# Side-chain swaps in a minibinder against a Vulcanisaeta PaREP1 family protein

Target, a PaREP1 family protein from Vulcanisaeta: MSSMNELIKELRINEVINALITAFKAGNRDYVSSATELLHEEFTYTVSESIELTGDTLKRASILYALYCLSLGILRLMNNEDLTINPIELLRTSVDNGDLSGLTQSLITASALLIKGDESWIKDFNELIQVVNNELFRRILSSFLEVIRVVKTVNP

Starting minibinder, 90 residues: MDEELFFKLFEIASKLHEEAKEMAEKFKELDYNLSIVSLIFDPIDSVYNQYKNGKMGLEKALDLMEKFFPKFAKNFNIMLKKYEELEAKS

Predicted structure:
Amino acid sequence: MSSMNELIKELRINEVINALITAFKAGNRDYVSSATELLHEEFTYTVSESIELTGDTLKRASILYALYCLSLGILRLMNNEDLTINPIELLRTSVDNGDLSGLTQSLITASALLIKGDESWIKDFNELIQVVNNELFRRILSSFLEVIRVVKTVNP
Amino acid sequence: MDEELFFKLFEIASKLHEEAKEMAEKFKELDYNLSIVSLIFDPIDSVYNQYKNGKMGLEKALDLMEKFFPKFAKNFNIMLKKYEELEAKS
């Protein structure tokens, strides 16, 4: 059995997501919390060790960040935290302003909704991606689109 | 590096990140640069909060700040140079 750290470092996206959802269903908060820390550590390592955040490094960092947002969304559900923010409205504003903090909160909320089975926001998300001009945000949102696809496969 | 310098570097990074937001409010052309600066600021903010909340030891926090702050400063300076060029044209 590959450890979560090995799955993350090798960027085995499907297996990372499946392990997170399995831990969520088992109520294993400590596992999800540890995975969240490992995802953020690998993200920060990727960013800190790169000479330039371009090409393959940007793609890797974007996927790790999307997975990090998913794991935080799962923790919000496990902690019974409030999900009242409209993720699409916040996302639209954040994209327009280059606001990474707003982008992050949007994706955390969207992740929590996705895990609960609420897909009402996905159509608007797909439409918004098509008009995003910010290359960094487009990469992160595209990575999150892959996260959505995998979650729907393993948690139908 | 010591604890006093660690807090000073965080204060500087936080202030520069706010200045980056202000620069991007003035010139939409800087939205991408702000996004990059913010992405690099995120690890610095995380280290600060983990240390402040007792989730990270001092030695690790100092090591990470020494690694992250130069990258943050480099990308802030790239953004600042672009801002100065835009201001000169306006």

The site was a largely helical surface where the target's hydrophobic Phe43, Leu53, Leu100, Leu136 and Phe137 lay alongside polar residues such as His40 and Asn134. The binder's second helix supplied most of the contacts, while Phe68 and Lys71 of its third helix met the target around Ser48.

All structures and binding outcomes described here were computed, and none was measured. Each candidate was compared with the template, meaning the best design up to that point, which at first was the starting sequence.

## Y32L

Leucine replaced Tyr32, which rested against target Glu135 and Leu136 from the binder's second helix. Predicted binding was much weaker, and the swap was dropped. The candidate could not be placed reliably on the target, but leucine may have been a poor match for the surface that tyrosine covered.

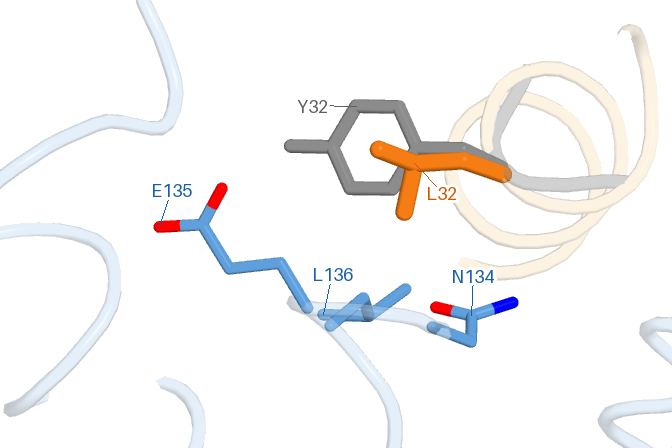
Y32L laid onto the template's pose, with the old side chain in gray, the new one in orange, and target Asn134, Glu135 and Leu136 in blue. Dashes in these pictures mark polar contacts in a single prediction; some don't hold up in repeat predictions, and the text doesn't count them.

## S38N

Binder Ser38, a second-helix residue touching target Leu100, became asparagine. Predicted affinity decreased sharply, so serine stayed. No trustworthy complex emerged. A larger polar group would plausibly be hard to accommodate against a leucine, which offers its amide no side-chain hydrogen bond.

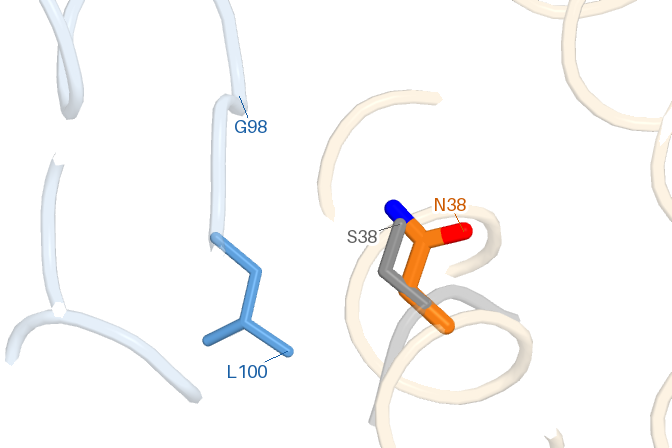
S38N beside target Gly98 and Leu100.

## Y32I

This candidate put isoleucine in place of binder Tyr32, the neighbor of target Glu135 and Leu136. The swap was predicted to be very harmful and was set aside. With the binding geometry uncertain, one possible reason is that a branched aliphatic group cannot reproduce tyrosine's flat, polar-tipped shape.

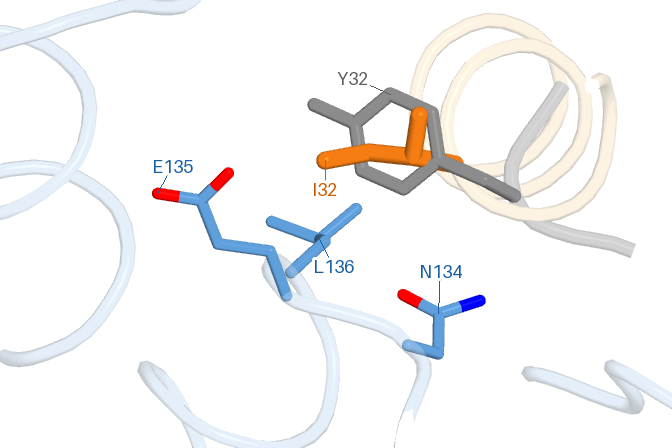
Y32I near target Asn134, Glu135 and Leu136.

## Y32N

Asparagine was tried at the same binder position, removing the ring that lay on target Glu135 and Leu136. Predicted binding was greatly reduced, and the template kept tyrosine. The bound arrangement was unresolved, though the result suggested that polarity alone was insufficient here.

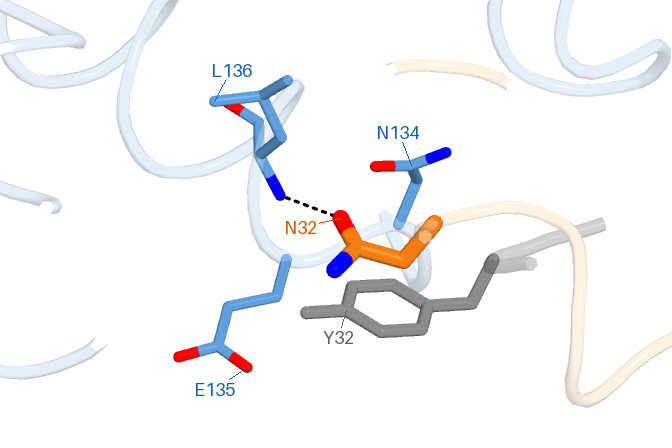
Y32N with target Asn134, Glu135 and Leu136.

## Y32F

Phenylalanine removed only the hydroxyl of binder Tyr32, preserving the ring beside target Glu135 and Leu136. This was expected to hurt badly and was not adopted. The candidate had no dependable placement. The hydroxyl therefore appeared to matter, although the starting contacts showed no hydrogen bond to explain why.

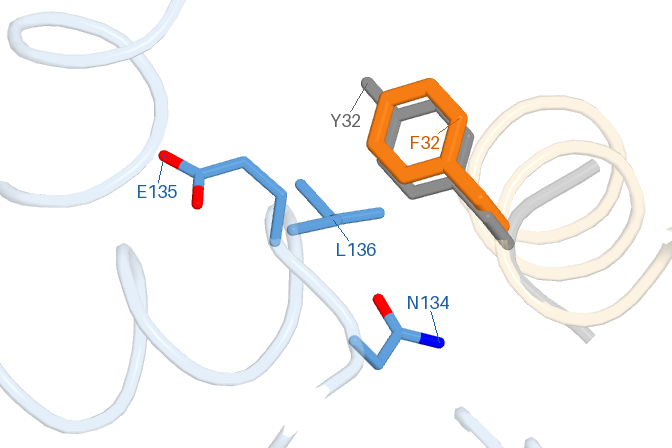
Y32F alongside target Asn134, Glu135 and Leu136.

## L39W

Leu39 of the binder's second helix sat among target Phe43, Leu53, Leu100 and Leu136, and was swapped for tryptophan. Predicted binding was weaker, leaving the template as it was. New contacts could not be assigned with confidence. The greasy pocket may have been unable to fit the bulky fused rings.

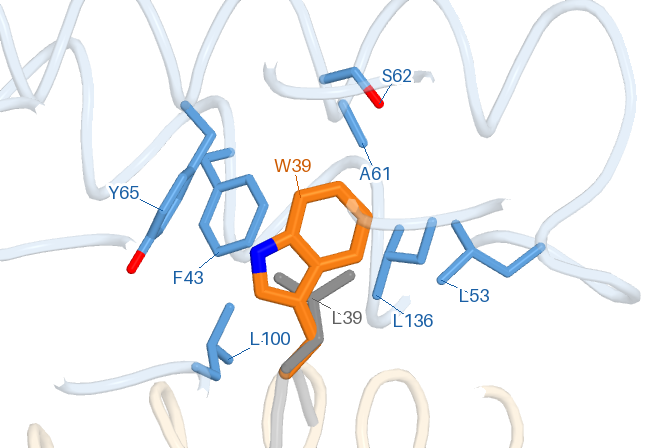
L39W amid target Phe43, Leu53, Tyr65, Leu100 and Leu136.

## K71Y

Tyrosine replaced binder Lys71, which leaned on target Ser48 and hydrogen-bonded to the backbone of Ser48 and Ser50. Predicted affinity decreased, and lysine was retained. The modelled complex was unreliable, but a rigid ring probably could not reach those backbone groups as lysine's flexible, amine-tipped chain did.

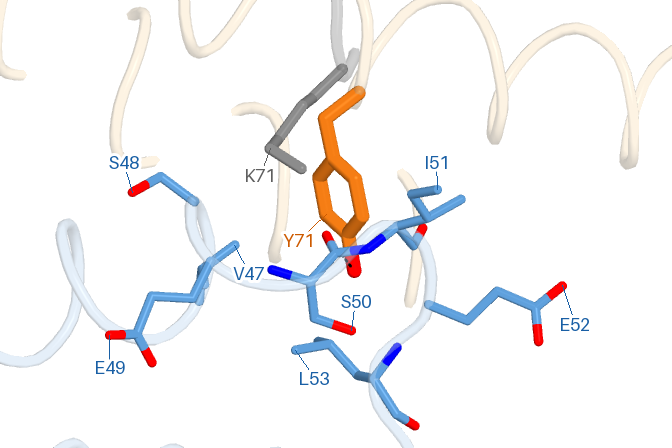
K71Y next to the target stretch from Val47 to Leu53.

## F76Y

Phe76, on the binder's third helix, had no consistent contact with the target and was changed to tyrosine. The swap was predicted to be harmful and was left out. Tyrosine made no lasting contact either, so the interface did not explain the loss. The added hydroxyl might have disturbed the binder's own packing.

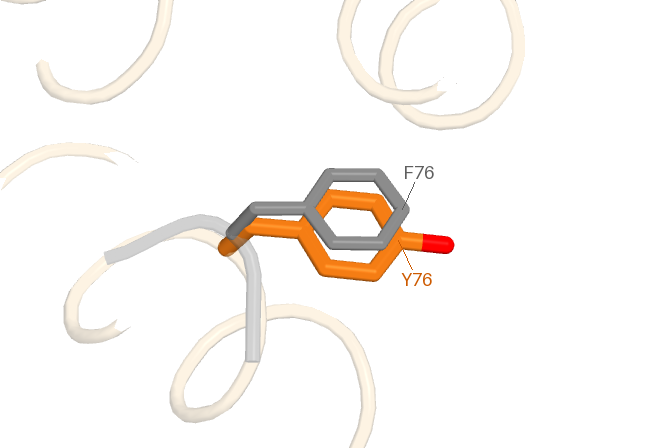
F76Y, with no target residue near enough to be drawn.

## S35K

Binder Ser35, on the second helix, hydrogen-bonded to target Asn134 and nestled against Leu136 and Phe137. With lysine there, predicted binding was far weaker, and the candidate was discarded. It gave no credible bound structure. A long, charged chain likely crowded this spot and sacrificed the serine's hydrogen bond.

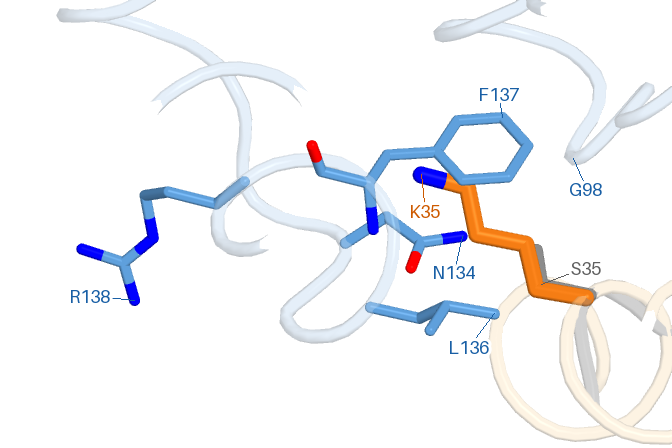
S35K laid onto the template's pose, near target Gly98, Asn134, Leu136 and Phe137.

## I36L

Ile36 of the binder's second helix only grazed target Leu53 and Leu136 before being swapped for leucine. Predicted binding was essentially unchanged, so the template stood. Leucine settled against target Leu53, while binder Lys71 lost its hydrogen bond to the backbone of target Ser48. The gain and loss may have offset each other.

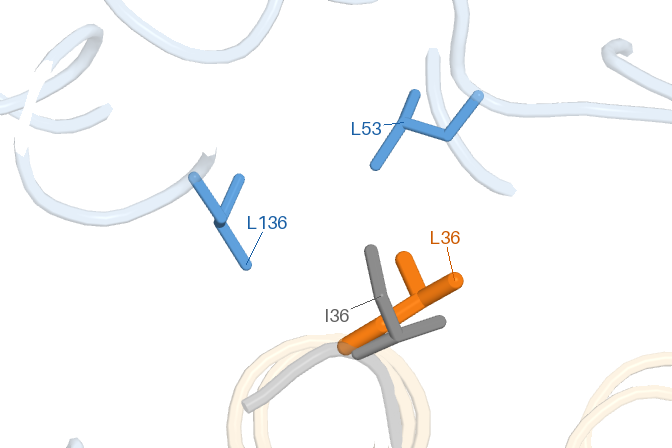
I36L by target Leu53 and Leu136.

## I36T

Threonine was then substituted for the same isoleucine, with its light hold on target Leu53 and Leu136. A large decrease in predicted affinity ruled the swap out. No reliable binding mode was found. Since leucine had been tolerated, the position seemed to need hydrophobic bulk despite its sparse contacts.

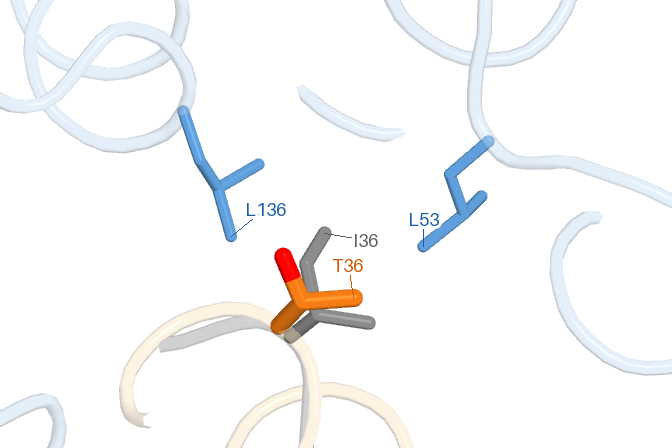
I36T by target Leu53 and Leu136.

## L34R

Arginine replaced binder Leu34, a second-helix residue that brushed target Asn97 and Gly98. Predicted binding was reduced, and leucine remained. Arginine hydrogen-bonded to the backbone of Gly98, and binder Ile36, Leu39 and Ile40 gained contacts with target Leu53, Tyr65 and Val47, respectively. These additions did not account for the decline, which may reflect the cost of partly burying a charge.

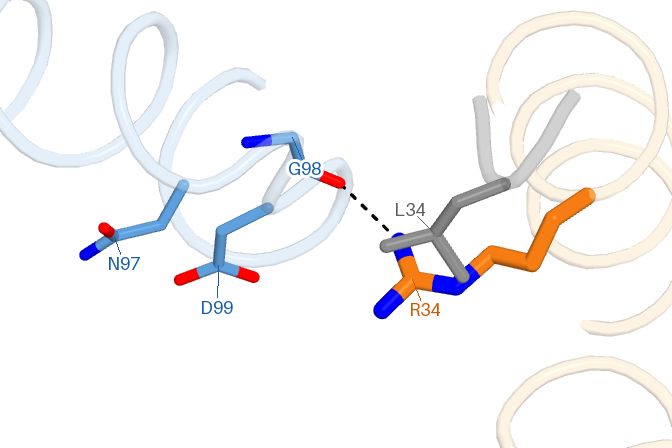
L34R beside target Asn97, Gly98 and Asp99.

## D31A

Asp31 of the binder's second helix, in marginal contact with target Asp96, Asn97, Gly98 and Asn134, became alanine. Predicted binding was much stronger, and this candidate became the template. Alanine touched the same residues just as lightly, while binder Ser35 gained contact with target Gly98. Removing a negative charge near target Asp96 probably relieved repulsion, or avoided the cost of stripping water from a carboxylate.

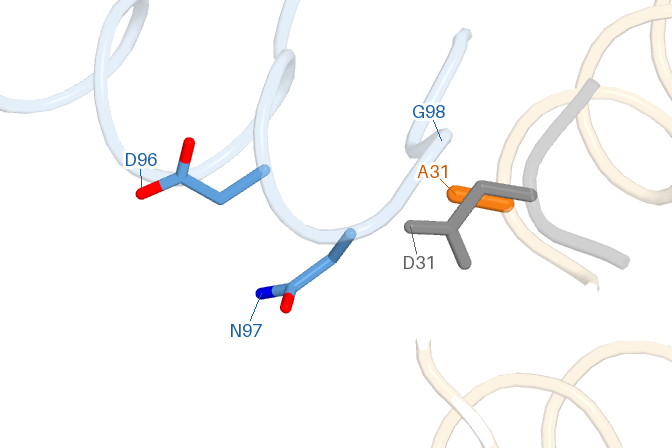
D31A facing target Asp96, Asn97 and Gly98.

## Y32W

In the D31A template, binder Tyr32 lay against target Asn134, Glu135 and Leu136. Swapping it for tryptophan was predicted to be very harmful, so tyrosine was kept. Tryptophan met the same residues, and binder Lys71 gained a hydrogen bond to the backbone of target Val47, but binder Ser35 lost contact with target Gly98. The larger ring may have shifted the helix. Taken together, the swaps at this position suggested a need for tyrosine's particular shape and hydroxyl.

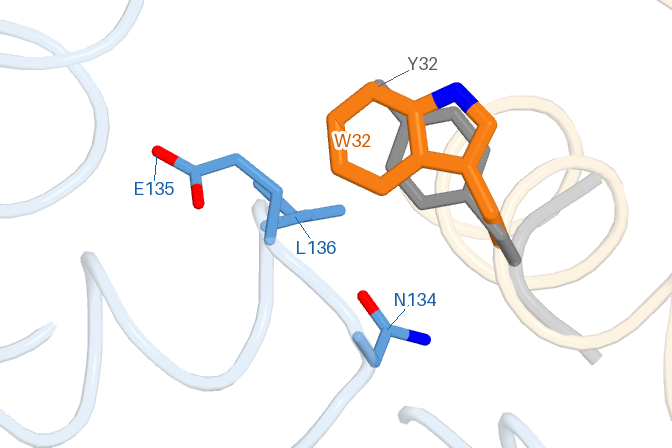
Y32W against target Asn134, Glu135 and Leu136.

## L39F

Phenylalanine replaced binder Leu39 in the pocket lined by target Phe43, Leu53, Leu100 and Leu136. Predicted affinity increased, making D31A+L39F the template. The ring kept those contacts and also reached target Ala61 and Ile140. Elsewhere, binder Ala31 closed onto target Asn97, and binder Pro43 onto target Phe43 and Val47. Phenylalanine apparently filled space that leucine left open, without tryptophan's excess bulk.

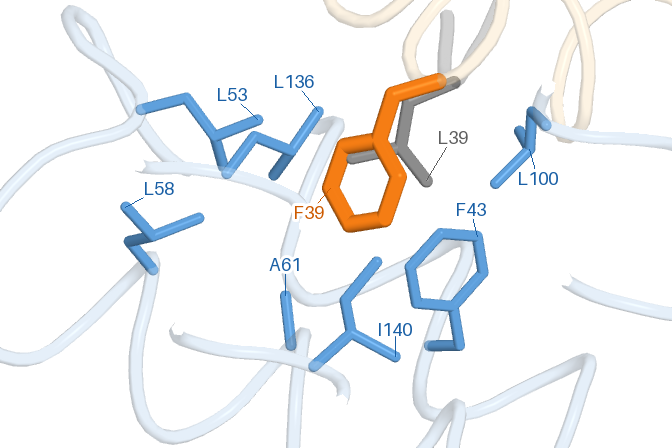
L39F among target Phe43, Leu53, Ala61, Leu100, Leu136 and Ile140.

## S46F

Ser46, farther along the binder's second helix, hydrogen-bonded to target His40 and was changed to phenylalanine. The swap was expected to help and was carried forward. The ring lay across target His40, Glu41 and Thr44. Binder Gln50 gained a hydrogen bond to target Glu37, and binder Lys60 and Leu64 met target Tyr45.

In exchange, binder Tyr32 lost contact with target Glu135, binder Phe39 left target Ala61, and binder Lys71 gave up its hydrogen bond to the backbone of target Ser48. The broader coverage presumably outweighed these losses and that of the serine's bond.

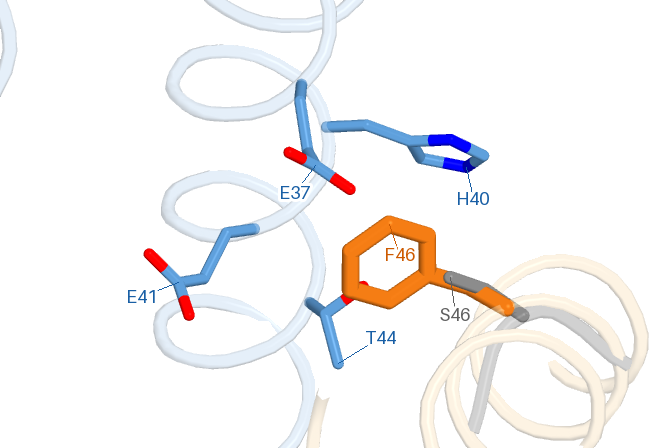
S46F with target Glu37, His40, Glu41 and Thr44.

## F39N

Binder Phe39, now surrounded by target Phe43, Leu53, Leu58, Leu100, Leu136 and Ile140, was swapped for asparagine. Predicted binding was severely reduced, and the template kept phenylalanine. The candidate could not be positioned with confidence. A small amide would likely underfill the pocket and lack polar partners there.

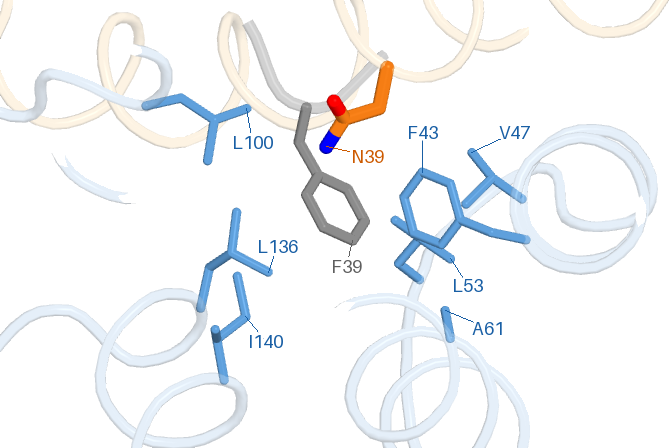
F39N among target Phe43, Leu53, Leu100, Leu136 and Ile140.

## D31A+L39F+S46F

The best design carried D31A+L39F+S46F. Its predicted binding was far stronger than that of the starting sequence, and its interface was modelled with confidence.

Final sequence: MDEELFFKLFEIASKLHEEAKEMAEKFKELAYNLSIVSFIFDPIDFVYNQYKNGKMGLEKALDLMEKFFPKFAKNFNIMLKKYEELEAKS

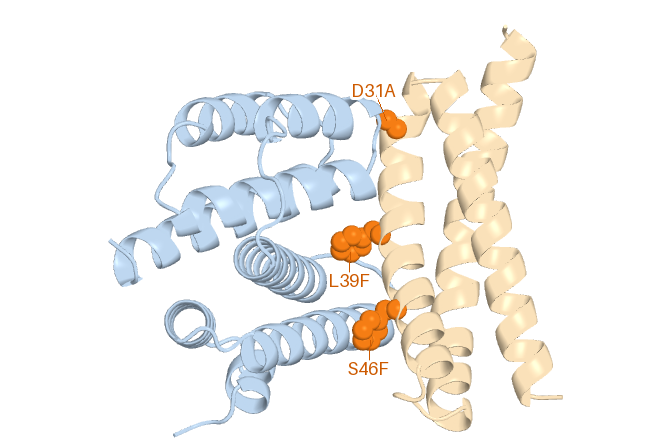
The whole final complex, with the target in pale blue, the binder in pale orange, and the D31A+L39F+S46F side chains as orange spheres.

## What this target wants from a binder

The predictions favored a second helix anchored by phenylalanine at binder position 39, in the hydrophobic pocket around target Phe43, Leu100 and Leu136, and by another at 46, across target His40, Glu41 and Thr44. Near target Asp96, they preferred small, neutral alanine to aspartate at binder position 31. They also favored keeping the binder's Tyr32, Leu34, compact Ser35 and Ser38, and isoleucine or leucine at 36.

On the third helix, the predictions preferred Lys71, which bonded to the target backbone, and Phe76 to tyrosine at either place. Binder Asp42 hydrogen-bonded to target His40, and binder Pro43 and Phe68 covered target Thr44 and Val47, although no swap tested these roles.

The swaps to avoid, by these predictions, were any of the tested replacements for Tyr32, longer polar or charged side chains at 34, 35 and 38, small polar ones at 36 and 39, and tryptophan in the pocket. Added contacts alone did not ensure stronger predicted binding, which seemed to depend on matching each side chain's size and polarity to its surroundings.